Scientist: The surface this nanobody covers on its target, a bacterial phage head-tail adapter protein, is mostly β-strand, with hydrophobic side chains among charged ones and a few loop residues alongside.

The target sequence: MRKSRTGKMNTIICFWEYQPHKGPEPGDEEKVILYKARAEVYDPSKKDLEILNGKGTKKAVTVVIRDTRGDYIPSNKHYVEIDDYRLQGKWNIIDVRNDISENRFITIILGMIDDV

The starting nanobody: QVQLQESGGGLVQAGGSLRLSCAASGNTLSIGATGWYRQAPGKERELVASIVGFTSTYYADSVKGRFTISRDNAKNTVYLQMNSLKPEDTAVYYCAAQLPGQRYRRGGSRENYNYWGQGTQVTVSS

Folding the sequences together gives this model.
Amino acid sequence: MRKSRTGKMNTIICFWEYQPHKGPEPGDEEKVILYKARAEVYDPSKKDLEILNGKGTKKAVTVVIRDTRGDYIPSNKHYVEIDDYRLQGKWNIIDVRNDISENRFITIILGMIDDV
Amino acid sequence: QVQLQESGGGLVQAGGSLRLSCAASGNTLSIGATGWYRQAPGKERELVASIVGFTSTYYADSVKGRFTISRDNAKNTVYLQMNSLKPEDTAVYYCAAQLPGQRYRRGGSRENYNYWGQGTQVTVSS
């Protein structure tokens, strides 16, 4: 099986947030990049889909990245952008799971409440 | 620990096109935003275009509709497509990159860019 192998982290994702425009001139909110990582992207599990349906989520994906080792702490207030034309848009972080047994990977459940 | 290398500059007649490339090497995942600056003789370096993350772009008013910034993450390269070039576009063009975690906006001040290339000359003749 090629899909879902640990060596298949081929998709680049970025974690970001909005910040207010700084400066004297008016402007839009700014997108601030917090962290970038290579990820594997999967369909969410059935259990995860049940949780996401309870939150009104219409689209979901699961991403797996290597442990950030404190360089960045994922938060449900942060957004994710995925470098895949099929998965464009603003993804919310719904859940972050550290794998205690290996402590080498972080699994993040992403969702969109509104259809893009 | 990021190195940036521009390419694609040269001499072109007014109305022509050029595509600049900014290839990044080293710890390229540390790049959160990339910008193109230009500096004409006797003028200050000015921001021409920038891209934050994958899709959030900014353009100076003087180049809107003529220039397009884009990126190819697989090649760690950011491009500036320059169409309908004018003699006023003559300058040295610099690629610059910001690290993630900077709380600076699209079109931010040049001191917020941590890495710079050596520049590539673009000359547009009448």

Colleague: Numbering runs sequentially along each chain, without an antibody scheme. Every structure and binding effect we discuss is computed, not measured.

Scientist: The binder's F54, in CDR2, rests against target I12, I13, C14, E81, I82 and D83, and its backbone hydrogen-bonds to E81. What does F54→Y do?

Colleague: Predicted affinity decreases sharply, and no reliable pose emerges. The added hydroxyl may lack room or a polar partner.

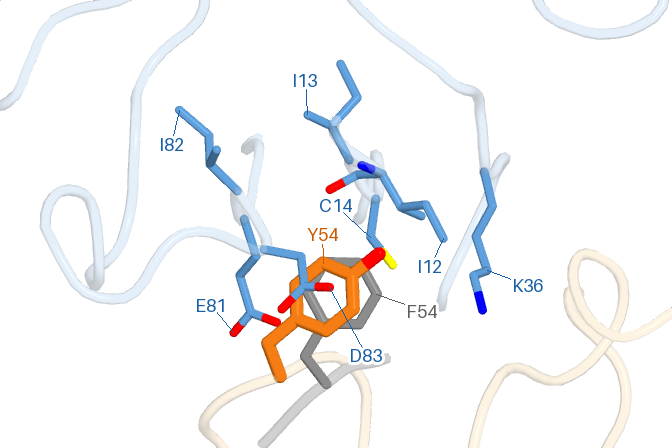
F54→Y beside target I12, C14 and E81, with the old side chain gray, the new one orange and target residues blue. The close-ups each come from a single predicted structure, whose polar contacts are dashed; the discussion ignores those that don't recur across predictions.

Scientist: That phenylalanine touches two acidic target residues. How about F54→K?

Colleague: This variant is a far poorer predicted binder, with no dependable placement. Lysine offers a complementary charge, but probably cannot replace the ring's broad nonpolar surface.

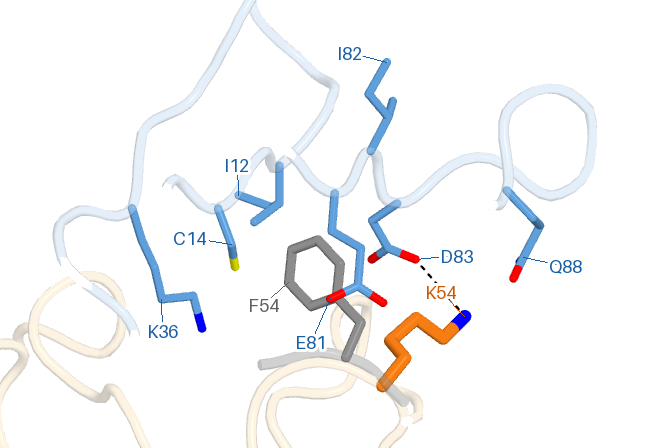
F54→K near target C14, E81 and D83.

Scientist: Next door, binder T55 hydrogen-bonds to target E81, including through the backbone. And T55→K?

Colleague: It underperforms in silico, and its position on the target is uncertain. A short hydroxyl side chain may meet E81 better than a long, flexible amine.

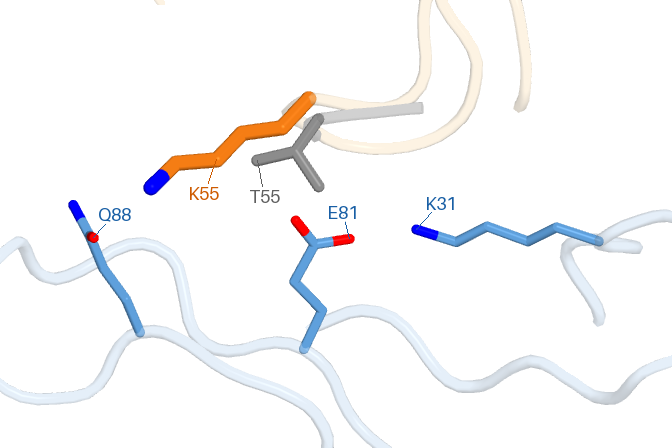
T55→K with target K31, E81 and Q88.

Scientist: Also in CDR2, S56 hydrogen-bonds to target K31. What happens with S56→T?

Colleague: Predicted affinity increases, making this the best design so far. Threonine keeps the bond and also nestles against K31, plausibly through its extra methyl. Elsewhere, binder framework residue R71 trades an unfavorable approach to target K36 for a salt bridge with D83.

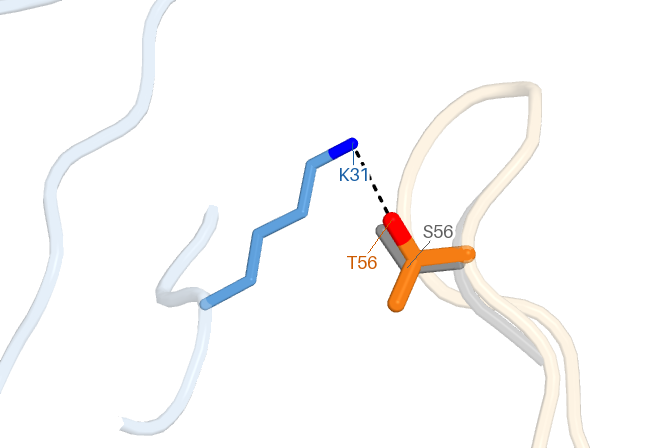
S56→T beside target K31.

Scientist: Keeping T56, consider I31→P, G53→S and Y104→R together. In CDR1, I31 makes a backbone hydrogen bond to target K36. G53 grazes target C14, I33 and E81, while Y104, in CDR3, brushes E30, K31 and V32.

Colleague: The combination is predicted to weaken binding greatly and yields no trustworthy pose. Proline restricts the backbone, serine adds bulk and arginine brings charge near target K31, but their effects cannot be separated.

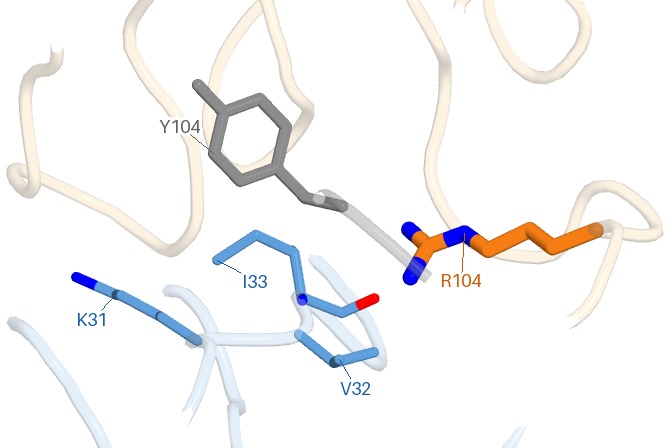
Y104→R near target K31, V32 and I33, with the variant laid onto the earlier design's pose.

Scientist: Binder G32, in CDR1, only skims target I33. What about G32→I?

Colleague: It underperforms badly in silico, without a well-defined complex. Pairing isoleucines sounds attractive, but there may be no space for the side chain.

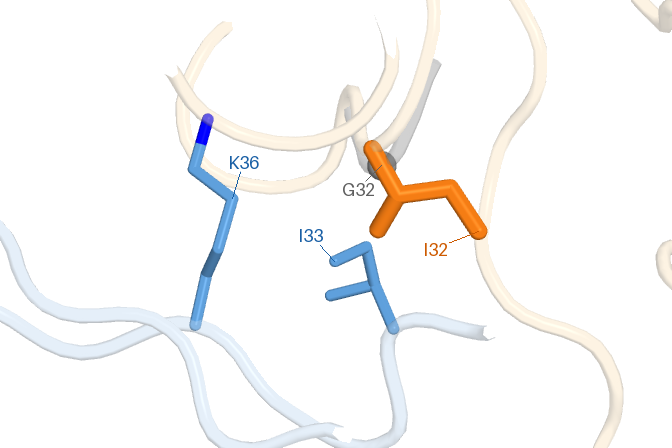
G32→I near target I33 and K36.

Scientist: Back at the binder ring lying against target I12 and C14, how does F54→W fare?

Colleague: Predicted affinity falls steeply, and the pose is unresolved. With tyrosine and lysine faring similarly, this suggests a site sensitive to both shape and polarity, where being aromatic is not enough.

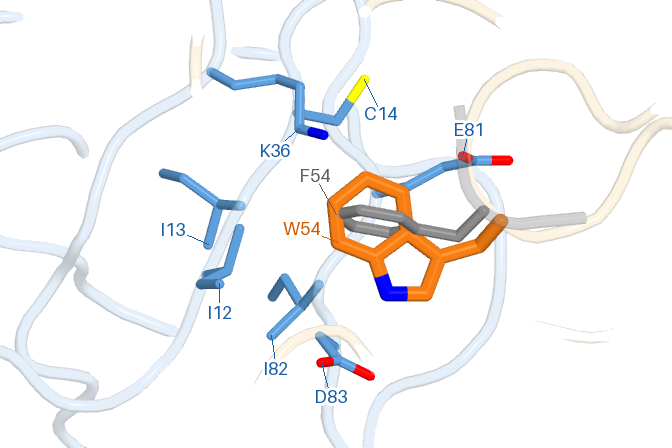
F54→W among target I12, I13, C14 and E81.

Scientist: In CDR1, L29 leans on target I12. What does L29→D give?

Colleague: A poorer predicted binder. Aspartate loses I12 and just brushes target K36 and R38. Those glancing encounters with positive charges apparently do not repay the lost hydrophobic contact.

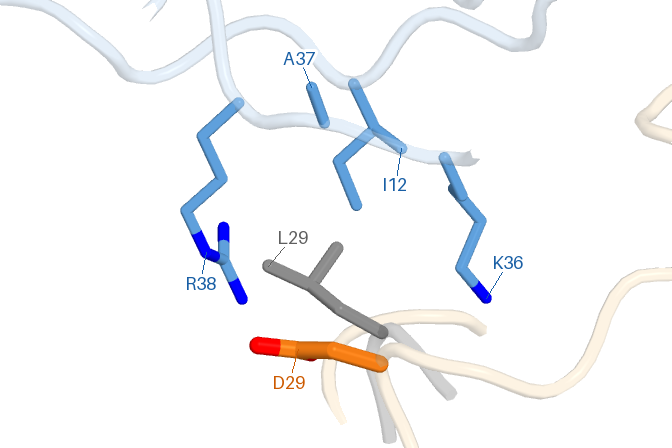
L29→D with target I12, K36 and R38.

Scientist: Suppose I31→E, F54→L and P100→F come together. I31 has its backbone bond to target K36, F54 covers the patch around C14, and P100, in CDR3, sits against I33.

Colleague: That is predicted to weaken binding severely, and no convincing arrangement appears. Losing the F54 ring is a plausible cause, though this variant isolates none of its mutations.

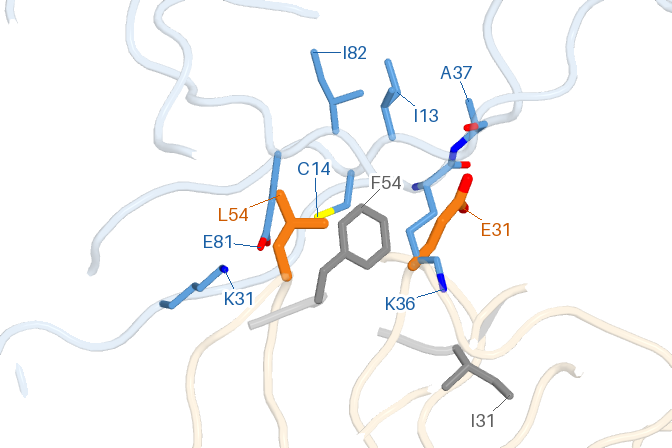
F54→L and I31→E near target C14, K36 and E81, with the variant laid onto the earlier design's pose.

Scientist: Returning to the binder glycine that grazes target I33, what about G32→P?

Colleague: It is a much poorer predicted binder, with no credible pose. Proline adds bulk and restricts the backbone, either of which could disturb the neighboring bond from binder I31 to target K36.

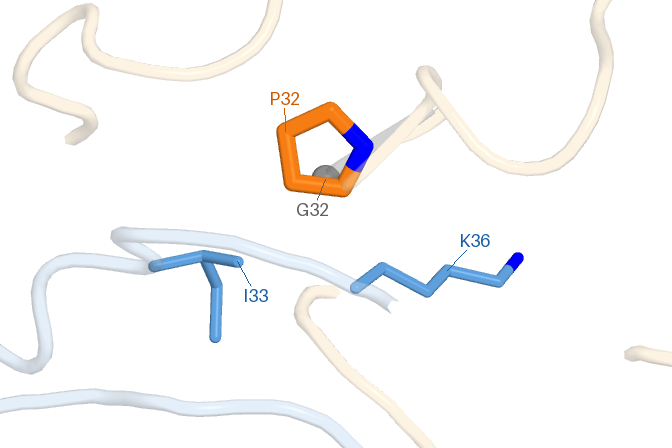
G32→P near target I33 and K36.

Scientist: And L29→T, an uncharged replacement for the binder leucine against target I12?

Colleague: Predicted affinity decreases. Threonine also loses I12, keeping only a faint touch on target K36. Like aspartate, it is probably too short and polar to stand in for leucine.

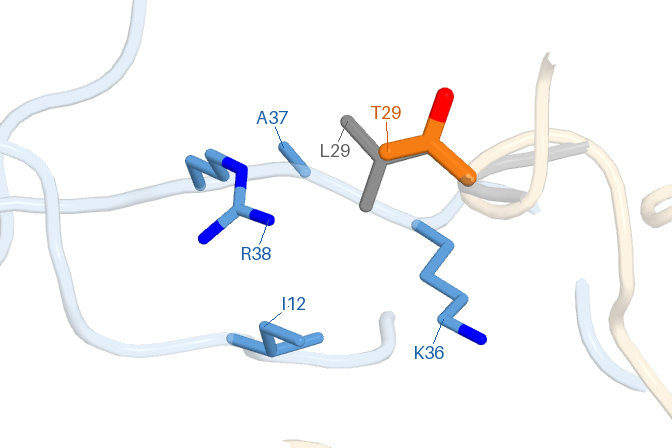
L29→T with target I12, K36 and R38.

Scientist: What if G32→E puts an acid at the binder position skimming target I33?

Colleague: The variant underperforms by a wide margin in silico and cannot be placed reliably. Since hydrophobic, cyclic and acidic replacements all fare alike, glycine's smallness or backbone freedom is likely what matters.

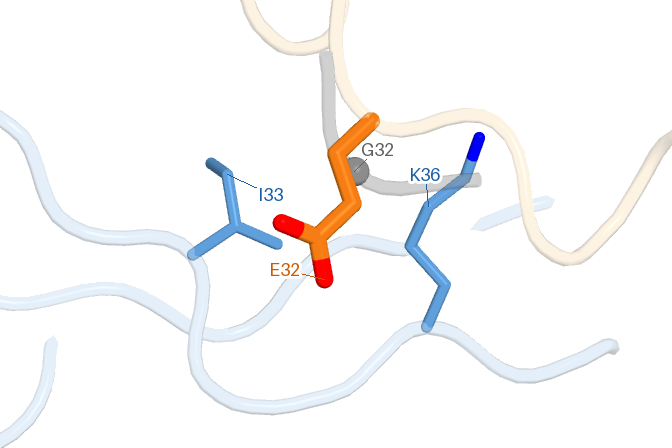
G32→E near target I33 and K36.

Scientist: Take V52→A, P100→V and G108→Y together. In CDR2, V52 presses on target K31 and I33. In CDR3, P100 contacts I33, and G108 has no stable partner.

Colleague: Predicted affinity increases greatly, so this becomes the best design so far. A52 only grazes its old partners, V100 lies against both I33 and K36, and Y108 makes no lasting contact. Binder T55 loses its backbone bond to E81, and R71 leaves D83 to sit near K36 again. Valine's broader contact may help, but no single mutation can take the credit.

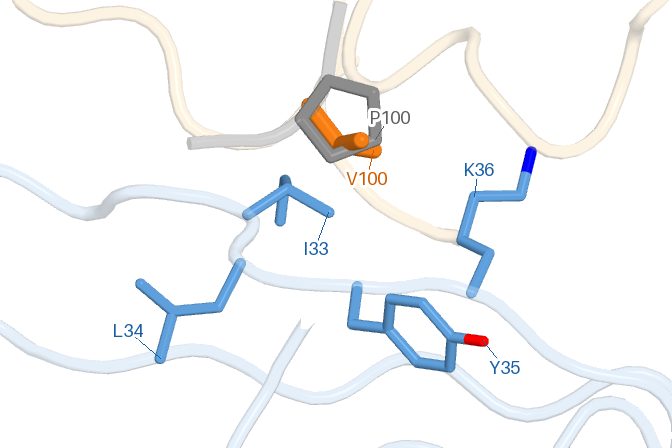
P100→V beside target I33, L34, Y35 and K36.

Scientist: In that design, CDR3's R103 hydrogen-bonds to target Q19. What follows from R103→W?

Colleague: It is predicted to weaken binding. The pose shifts and tryptophan scarcely reaches Q19, suggesting this spot suits a flexible polar side chain. Binder R71 regains its salt bridge to D83, so that bridge is a poor guide to the outcome.

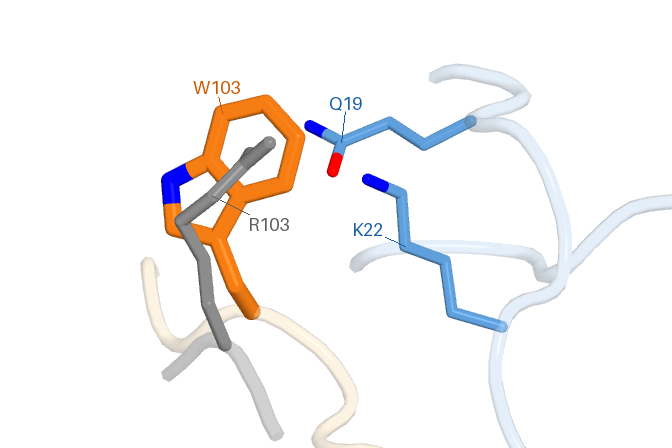
R103→W near target Q19 and K22.

Scientist: How about L29→E, F54→L and T55→P? Here binder L29 contacts target I12 and K36, F54 covers the C14 patch, and T55 hydrogen-bonds to E81.

Colleague: Together they make a far poorer predicted binder, with no secure pose. Hydrophobic contact, an aromatic ring and a hydroxyl are all altered at once, so the cost cannot be apportioned.

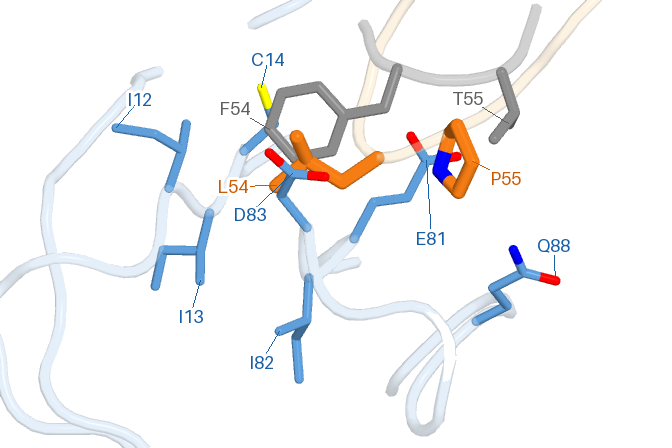
F54→L and T55→P near target I12, C14 and E81.

Scientist: CDR3's R106 began with a salt bridge to target D28, but has no steady contact in the best design so far. What does R106→P do?

Colleague: It outperforms that design in silico and is kept. Proline has no steady partner either, so contacts do not explain the gain. It might stiffen the loop in a useful shape.

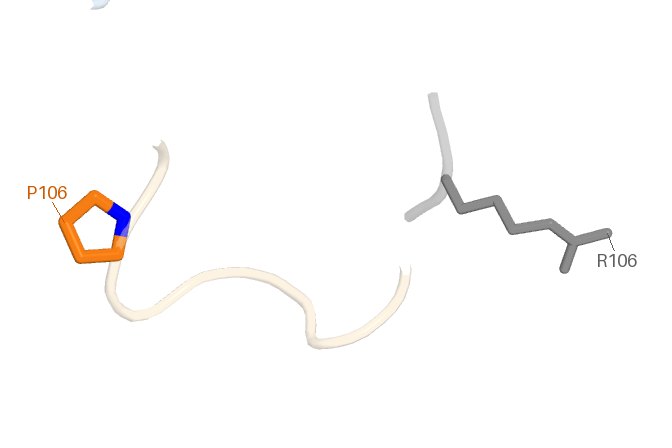
R106→P, with the old binder laid onto the new pose and no target residue close enough to draw.

Scientist: Which design comes out best overall?

Colleague: The one carrying V52→A, S56→T, P100→V, R106→P and G108→Y. It is a far better predicted binder than the start, with a confidently modelled interface.

Its sequence: QVQLQESGGGLVQAGGSLRLSCAASGNTLSIGATGWYRQAPGKERELVASIAGFTTTYYADSVKGRFTISRDNAKNTVYLQMNSLKPEDTAVYYCAAQLVGQRYRPGYSRENYNYWGQGTQVTVSS

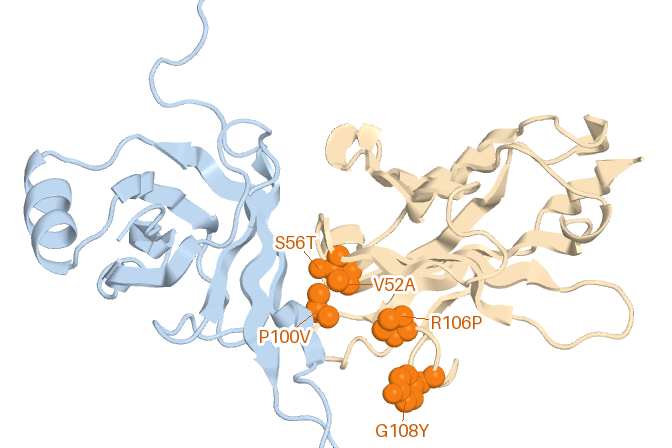
The whole final complex, with the target pale blue, the binder pale orange and side chains that differ from the start as orange spheres.

Scientist: So what does this target want from a binder?

Colleague: The predictions favor phenylalanine at binder position 54, on the patch around target C14, and leucine at 29, against I12. They favor glycine at 32, and threonines at 55 and 56 to hydrogen-bond with target E81 and K31. Arginine suits 103, finally contacting target Q19, P20, K22 and E30.

The modelled interface also relies on backbone bonds from binder I31, G101 and Y104 to target K36, I33 and K31, respectively. Binder N73 hydrogen-bonds to D83, and R105 forms a salt bridge with E30. Proline is favored at 106, while A52, V100 and Y108 are supported only as a set.

The predictions argue against replacing binder F54, even with another aromatic, adding a side chain at 32, making 29 short and polar, or putting tryptophan at 103. They also discourage trading a fitted contact for a charge simply because an opposite charge lies nearby.